Reading mutations in a minibinder for Profilin-5

The target is Profilin-5: MSWQAYVDEHLMCDVGDGQGHHLTAAAIIGHDGSVWAQSANFPQFKPQEITDIMKDFDEPGHLAPTGMFLAGLKYMVIQGEPNAVIRGKKGAGGITIKKTGQSMVFGLYEEPVTPGQCNMVVERLGDYLIEQGL

The starting binder: SYEELRRNSSEKIIKMLVNFLLSDEDSEDLNLSDEELRKAVKDYFDFIAEDLGVFDEYSEEEKEEYREKLFNYVFERVLKAVREKRRERARQ

Computed backbone of the complex, before any changes:
């Protein structure tokens, strides 16, 4: 399965509520910031933002005092699972980031998608990639 | 009890919210009306409370009451900090 198929079929899928709701945007990005695949509307982020996110995985809580930025938008962040999952909130929307051995899986959502639905979709794929050594 | 919940949780939540809201002096949140700020802070408060499991050990009746009480207590203190920051900016 191509990396783009993972994004299109497993991240931008129905979130499991049977109503056709899906993430707003999704991507699979290497630890160095290289884009392995992304949804067409994934925001144009800056390389430094990825560096800061990777540092927060390495040093949990590094971003919490100032917020996490993606494409210049500020998210309130909490470390959902230290070294593995970062979860962020921006108004009624948010983000889940799951770190794998070689990549990070990003999911962005807005209402009516819930934080829990986003977490499940993103972390499910991330767990699969980890099992595959990725 | 609510008093035990407030004692154990409020300071941490207030610190997280204030640090986040005041971390960027050009933040759009600082320009919100008090009513708009209350709505935004409610979203962040709920996000924090869920992650920390603040209400996990309480009954559904207790959760509804305690969430409202704790949010009001927290918001008053967050609003005070935001208003002070707004006044500092206005003097410049």
């Amino acid at each position: 399965m191509s990396w783009q198929a993972y994004v299109d079929e497993h991240l931008m899928c129905d979130v499991g509520d049977g109503q056709g709701h899906h993430l707003t945007a999704a991507a699979i990005i290497g630890h160095d910031g290289s884009v392995w695949a992304q949804s067409a509307n994934f925001p144009q982020f800056k390389p430094q933002e990825i560096t800061d996110i990777m540092k927060d995985f390495d040093e949990p809580g590094h971003l919490a005092p100032t917020g996490m930025f993606l494409a210049g938008l500020k998210y309130m962040v909490i470390q959902g699972e230290p070294n593995a999952v970062i979860r962020g909130k921006k108004g009624a929307g948010g983000i889940t980031i799951k770190k794998t051995g070689q990549s990070m899986v990003f999911g962005l959502y807005e209402e009516p998608v819930t934080p829990g639905q986003c977490n499940m979709v993103v972390e499910r794929l991330g767990d699969y990639l980890i099992e595959q050594g990725l | 009890s609510y008093e035990e919940l407030r004692r154990n949780s409020s300071e941490k939540i207030i610190k997280m919210l204030v640090n986040f809201l005041l971390s960027d002096e050009d933040s759009e949140d600082l320009n919100l009306s008090d009513e708009e700020l209350r709505k935004a802070v409610k979203d962040y408060f709920d996000f924090i409370a869920e992650d920390l499991g603040v209400f996990d050990e309480y009954s559904e009746e207790e959760k509804e009451e305690y969430r409202e009480k704790l949010f009001n207590y927290v918001f008053e203190r967050v609003l005070k900090a935001v208003r002070e920051k707004r006044r500092e900016r206005a003097r410049q």

Every structure and outcome here is computed, with effects judged by comparing predicted interfaces rather than by measurement.

What happens to binding of the target when the binder carries M16K + F47L? Prediction: binding probably deteriorates. In the starting design, our running best, binder Phe47 on helix 2 lies against the target's Met76, Ile78, Arg87, Gly88 and Lys89, while Met16 on helix 1 only grazes Met76 and Ile78. The mutant has no reliable placement on the target. Shrinking the ring or putting a charge near hydrophobic side chains could each be responsible.

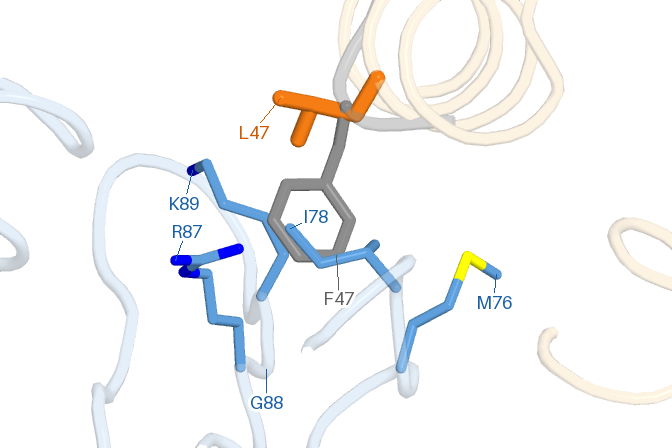
F47L beside target Met76, Ile78 and Arg87 to Lys89, with the old side chain gray, the new one orange and the target's residues blue. The close-ups each come from a single predicted structure, whose polar contacts are dashed; the description keeps to bonds found in a majority of the models.

Does the Y44S + I48V mutant enhance binding? Prediction: no, it reduces binding. On the binder's helix 2, Tyr44 rests on target Met76 and Lys89, and Ile48 also meets Met76. Both replacements are smaller, and the modelled complex becomes uncertain. Together they may leave Met76 poorly covered.

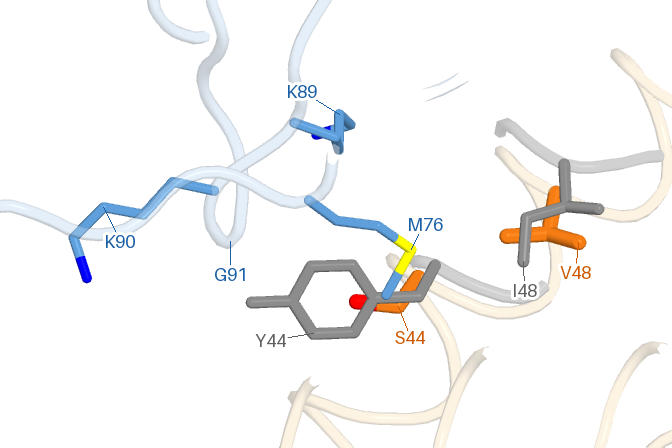
Y44S + I48V with target Met76, Lys89, Lys90 and Gly91.

Does F20M impair binding of this binder to the target? Prediction: yes, binding is severely impaired. Binder Phe20, on helix 1, nestles against target Gly67, Lys74, Tyr75 and Met76, and makes a backbone hydrogen bond to Lys74. With methionine, no dependable pose emerges. A flexible hydrophobic chain seems a poor substitute for a rigid, flat ring.

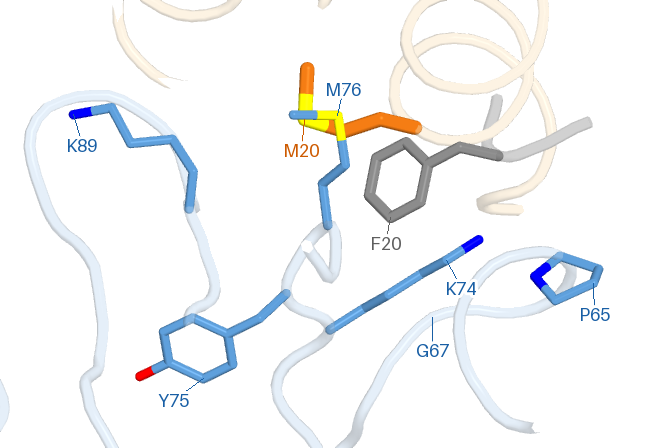
F20M among target Pro65, Gly67, Lys74, Tyr75 and Met76.

Should F20I be considered a gain-of-binding mutation? Prediction: no, it loses a great deal of binding. Isoleucine is hydrophobic too, but it is shorter than phenylalanine and branches close to the backbone. Again the binder cannot be placed with confidence, which suggests that the site around target Gly67 and Tyr75 selects for shape as well as greasiness.

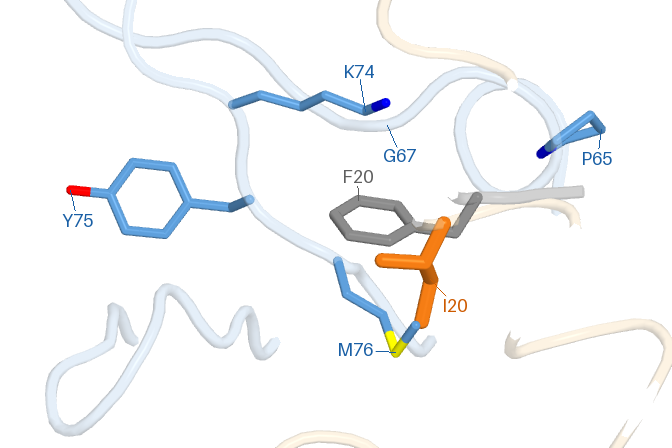
F20I laid onto the earlier design's pose, near target Gly67, Lys74, Tyr75 and Met76.

How does binding respond to F20E + F47H? Prediction: it probably deteriorates sharply. Both of these binder phenylalanines touch target Met76. One becomes a charged carboxylate and the other a smaller, polar ring, and the pose is no longer well defined. Burying polar groups is costly, which may explain the result, though we cannot divide the blame.

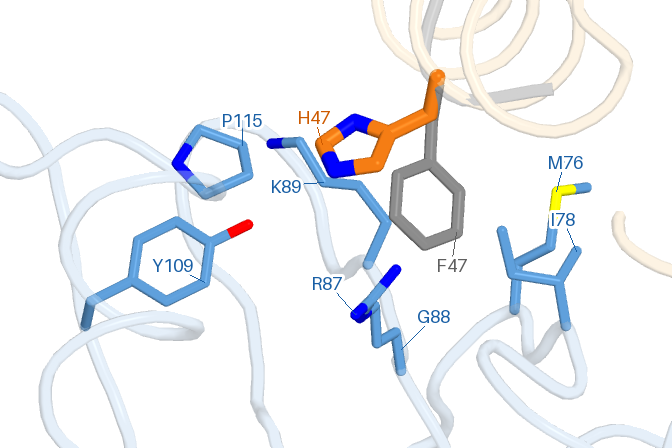
F47H laid onto the earlier design's pose, with target Met76, Ile78 and Arg87 to Lys89.

Does S23P + R38K enhance binding? Prediction: no, binding is essentially unaltered. Binder Ser23, on helix 1, touches target Thr66 and hydrogen-bonds to Lys74; proline merely brushes Lys74. Position 38 on helix 2 makes no consistent contact as arginine or lysine. Meanwhile, binder Tyr44 picks up target Lys90 and a hydrogen bond to the Gly91 backbone, perhaps offsetting the loss. We keep the starting design.

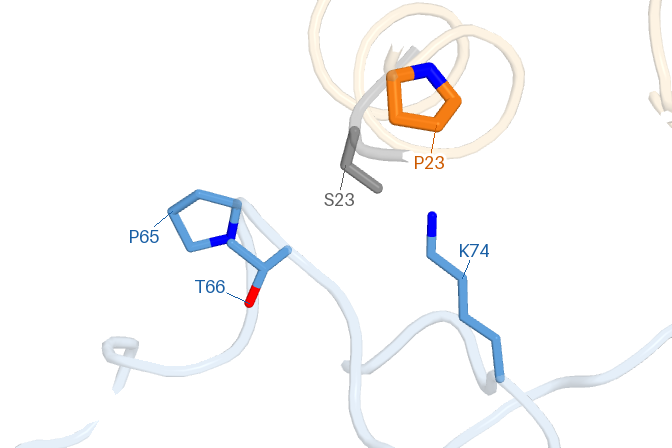
S23P next to target Pro65, Thr66 and Lys74.

Does D24E impair binding? Prediction: no, binding is left about where it was. Asp24, in a binder loop, hardly reaches target Lys74, whereas the longer glutamate lies against it. Binder Tyr44 also gains a hydrogen bond to the backbone of target Gly91. These additions bring no clear benefit, so the mutation is not kept.

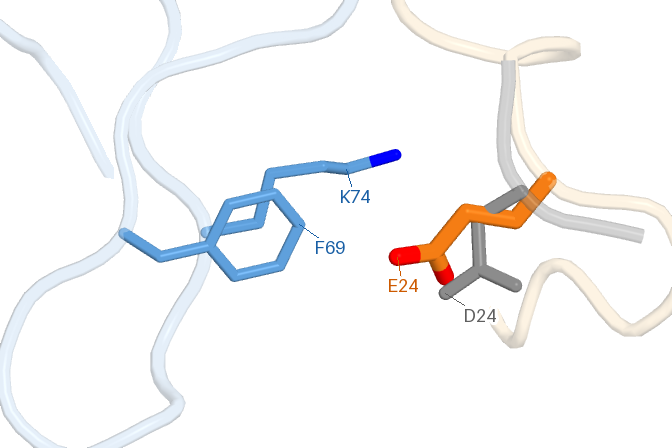
D24E with target Phe69 and Lys74.

Is Y44W + F47Y a gain-of-binding mutant? Prediction: no, it loses binding. Binder Tyr44 and Phe47 share the target's Met76 and Lys89. Both positions stay aromatic but grow, one by a fused ring and the other by a hydroxyl, and no trustworthy pose results. Crowding or an unpaired hydroxyl might be the cause.

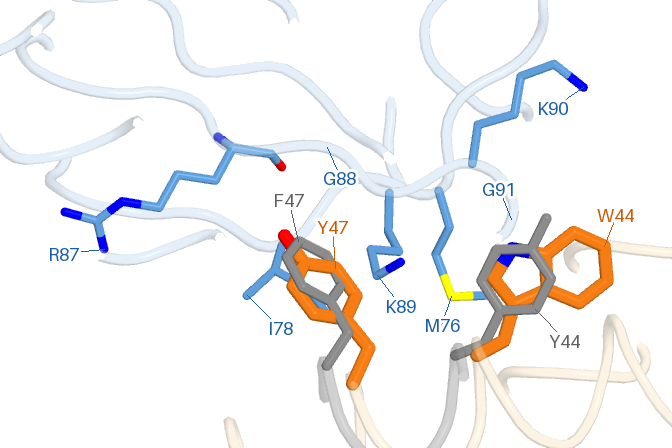
Y44W + F47Y facing target Met76, Ile78 and Arg87 to Gly91.

What happens when the binder carries F47L alone? Prediction: binding probably deteriorates. The placement is uncertain, just as it was with M16K present, so F47L is sufficient for a predicted loss. Leucine is likely too small to span target Met76, Ile78 and the strand from Arg87 to Lys89. There, Gly88 has no side chain, which can let a broad ring lie close to the backbone.

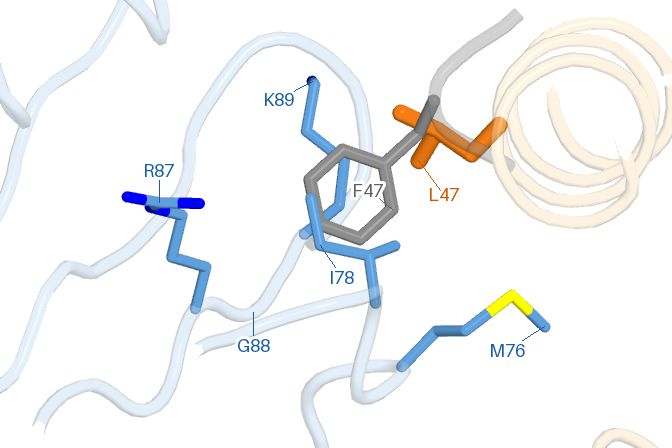
F47L against target Met76, Ile78, Arg87, Gly88 and Lys89.

Does S23G enhance binding to the target? Prediction: no, binding is roughly unaltered. Glycine gives up binder Ser23's contact with target Thr66 and its hydrogen bond to Lys74. Since the proline mutant was also tolerated, these interactions seem to contribute little, perhaps because water can satisfy the same polar groups. The running best stands.

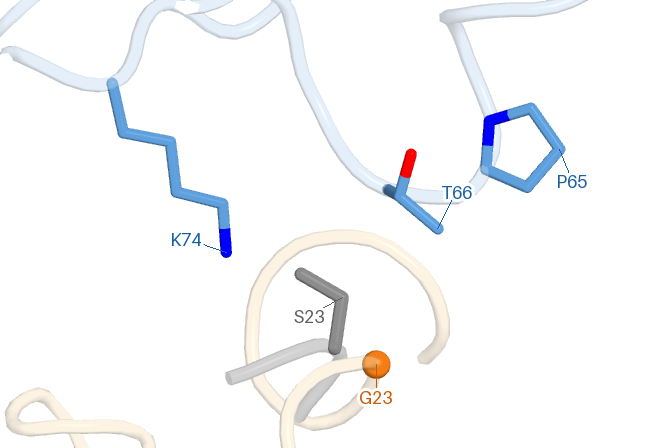
S23G near target Pro65, Thr66 and Lys74.

Does N19D + Y44L impair binding? Prediction: no, it improves binding. Binder Leu44 meets target Met76 and Lys89 as the tyrosine did, and position 19 on helix 1 skims target Pro65 before and after. The contacts therefore do not explain the gain. Leucine may fit more comfortably, or the new negative charge may suit a face bearing lysines and arginine, but neither mutation is tested alone. This mutant becomes the running best.

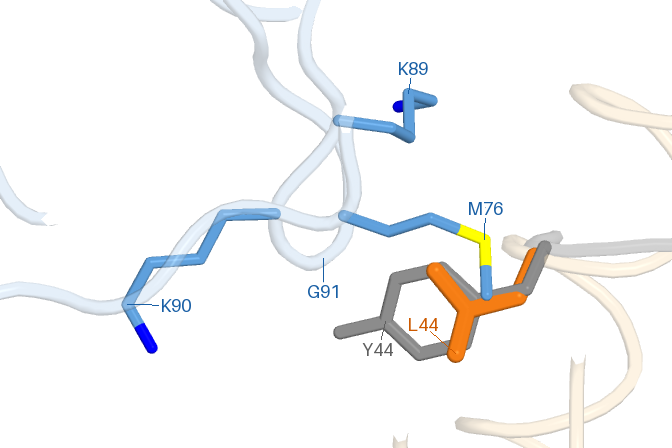
Y44L with target Met76, Lys89, Lys90 and Gly91.

Should D19N + D43L be considered a gain-of-binding mutant? Prediction: no, it loses binding heavily. Binder position 19, at the edge of target Pro65, returns to asparagine, and Asp43 on helix 2, which touches target Gly91, turns hydrophobic. The complex can no longer be modelled convincingly. Such modest contacts do not account for so large a drop. Both mutations remove a negative charge, so weaker attraction to the target's basic residues is one possibility.

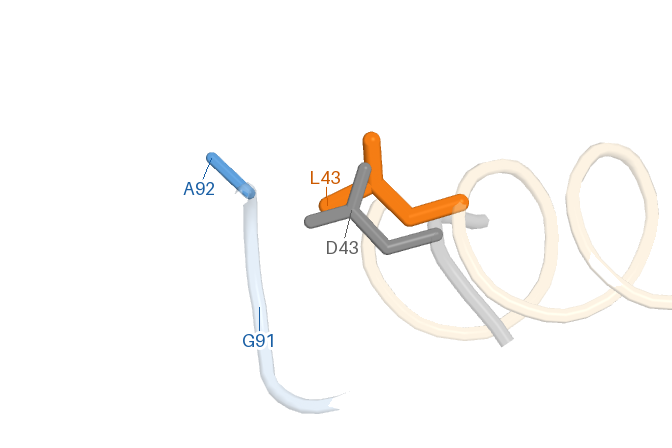
D43L beside target Gly91 and Ala92.

What happens to binding when the binder carries D51E? Prediction: it probably improves greatly. Binder Asp51, on helix 2, contacts target Ile78. Glutamate keeps that contact, reaches target Arg87 and forms a salt bridge with it. The charge is the same, so the extra methylene apparently supplies the reach needed to pair up. Binder Met16 also settles onto Ile78, while Asp43 lets go of target Gly91. D51E joins the running best.

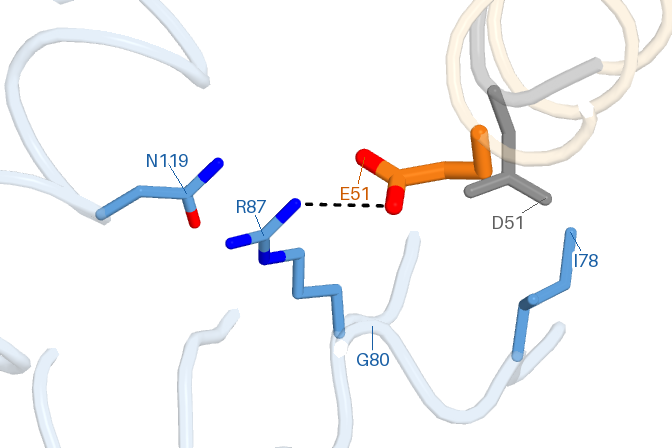
D51E with target Ile78, Gly80, Arg87 and Asn119.

Does F47W enhance binding? Prediction: no, binding is about the same. Tryptophan retains all of binder Phe47's partners and adds target Val77 and Pro115. Binder Met16 and Leu17 close onto target Met76, and Glu51 gains a hydrogen bond to target Asn119 but no longer nestles against Arg87. The site seems to accept a larger ring, with gains and losses perhaps cancelling. Phenylalanine stays.

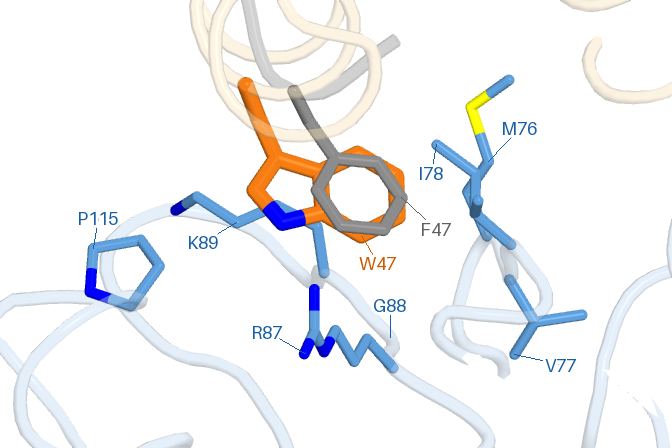
F47W over target Met76 to Ile78, Arg87 to Lys89 and Pro115.

Does A40E + L52R impair binding? Prediction: no, binding is left largely intact. Both positions are on the binder's helix 2. Ala40 has no lasting contact, and glutamate only just reaches target Gly91, which binder Asp43 touches again. Position 52 grazes target Ile78 as leucine or arginine. Charges appear tolerable at these margins, probably because they stay in water, and neither is carried forward.

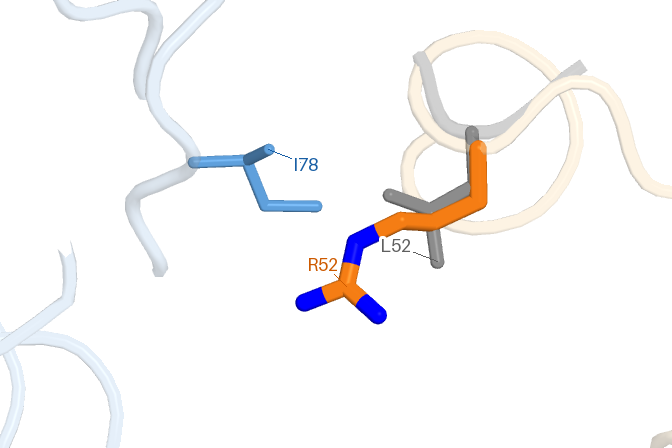
L52R near target Ile78.

Does F47W + S59N count as a gain-of-binding mutant? Prediction: no, the effect is about neutral. Binder loop position 59 stays clear of the target with either side chain. Trp47 again extends to target Val77 and Pro115, with the same shifts at binder Met16, Leu17 and Glu51, while Ser23 loses a hydrogen bond to the backbone of target Thr66. The outcome matches F47W alone, and the running best is unchanged.

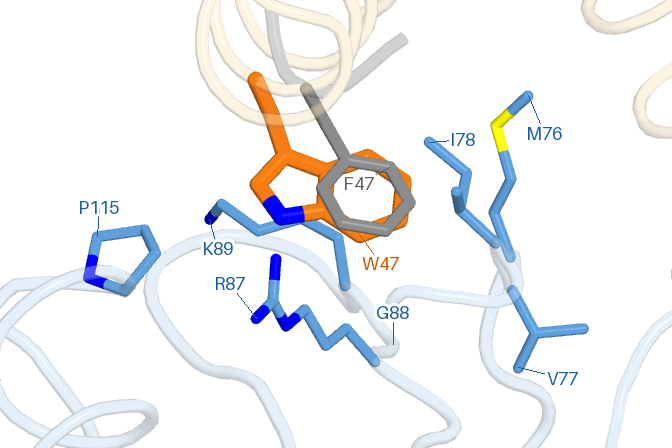
F47W with target Met76, Val77, Ile78, Arg87 to Lys89 and Pro115.

What becomes of binding with D19M + F20L? Prediction: it probably deteriorates badly. In the running best, binder Asp19 rests on target Pro65 and Phe20 occupies its site by Gly67 and Tyr75. The mutant finds no convincing pose. Losing the ring would fit the methionine and isoleucine results at position 20, although losing the aspartate could also contribute.

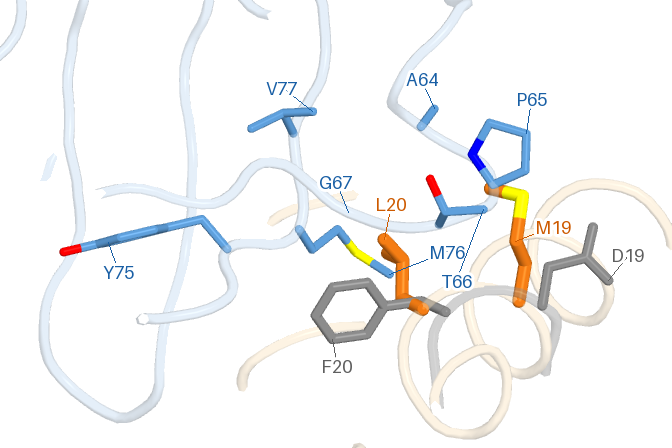
D19M + F20L laid onto the earlier design's pose, with target Ala64 to Gly67 and Tyr75 to Val77.

Does F20W + F47L enhance binding? Prediction: no, it reduces binding drastically. The binder's ring by target Gly67 and Tyr75 grows, its ring over target Gly88 disappears, and the placement becomes unreliable. F47L was already unfavorable in the starting design, so we cannot charge the whole loss to tryptophan, though it may be too bulky for position 20.

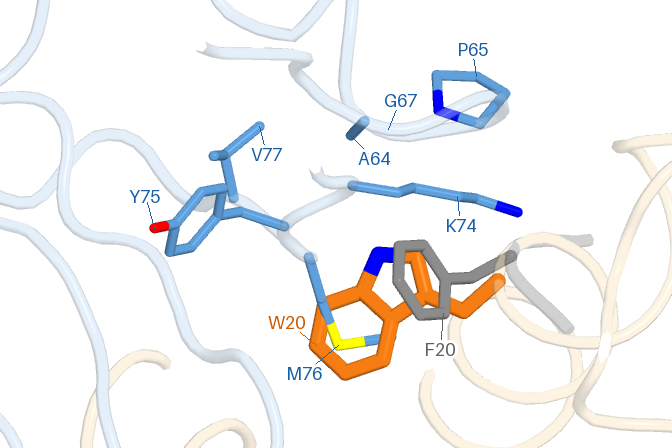
F20W laid onto the earlier design's pose, near target Pro65, Gly67 and Lys74 to Val77.

Does I48Y impair binding? Prediction: yes, binding is impaired. Binder Ile48 sits on target Met76, but tyrosine lies on target Ile78 instead. Binder Met16 leaves Ile78 and, with Leu17, meets Met76. Binder Glu51 loses its close packing with Ile78 and Arg87, though it gains a hydrogen bond to target Asn119. The large ring seems to displace neighbors that were already well placed, so isoleucine stays.

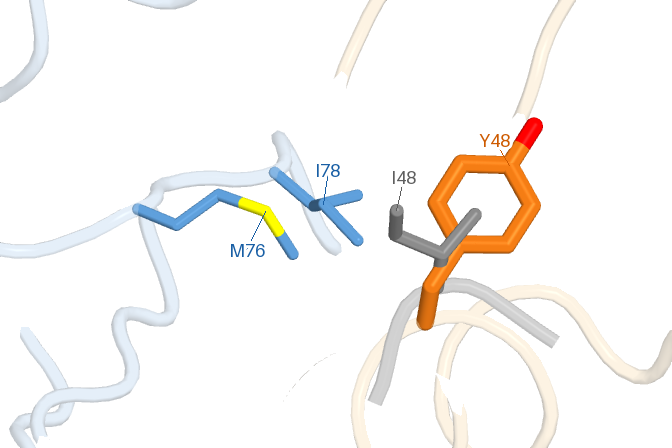
I48Y with target Met76 and Ile78.

Which design, then, comes out best overall? It is the one carrying N19D + Y44L + D51E, with a confidently modelled interface and far better predicted binding than the start.

Its sequence: SYEELRRNSSEKIIKMLVDFLLSDEDSEDLNLSDEELRKAVKDLFDFIAEELGVFDEYSEEEKEEYREKLFNYVFERVLKAVREKRRERARQ

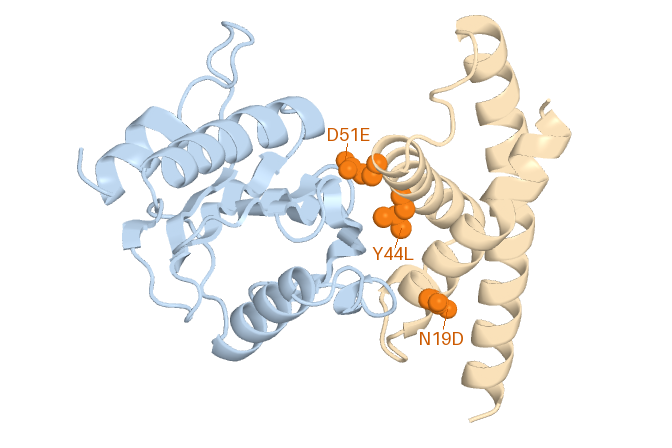
The whole final complex, with the target pale blue, the binder pale orange and the side chains that differ from the start as orange spheres.

So what does this target want from a binder? The predictions favor hydrophobic cover over the target's Met76 and Ile78, built around two aromatic rings. Binder position 20 calls for phenylalanine against target Gly67, Lys74, Tyr75 and Met76. Position 47 calls for a broad ring over the strand from Arg87 to Lys89, with phenylalanine and tryptophan about equal. Medium-sized hydrophobic side chains, the binder's Met16, Leu44 and Ile48, complete the patch. Beside it, the predictions favor glutamate at 51, long enough to pair with target Arg87, and aspartate at 19 together with leucine at 44.

They argue against replacing Phe20, shrinking Phe47 to leucine, putting tyrosine at 48, shrinking positions 44 and 48 together, or removing the acids at 19 and 43 together. Changes tried at binder positions 23, 24, 38, 40, 52 and 59 make little predicted difference, even when they add a contact.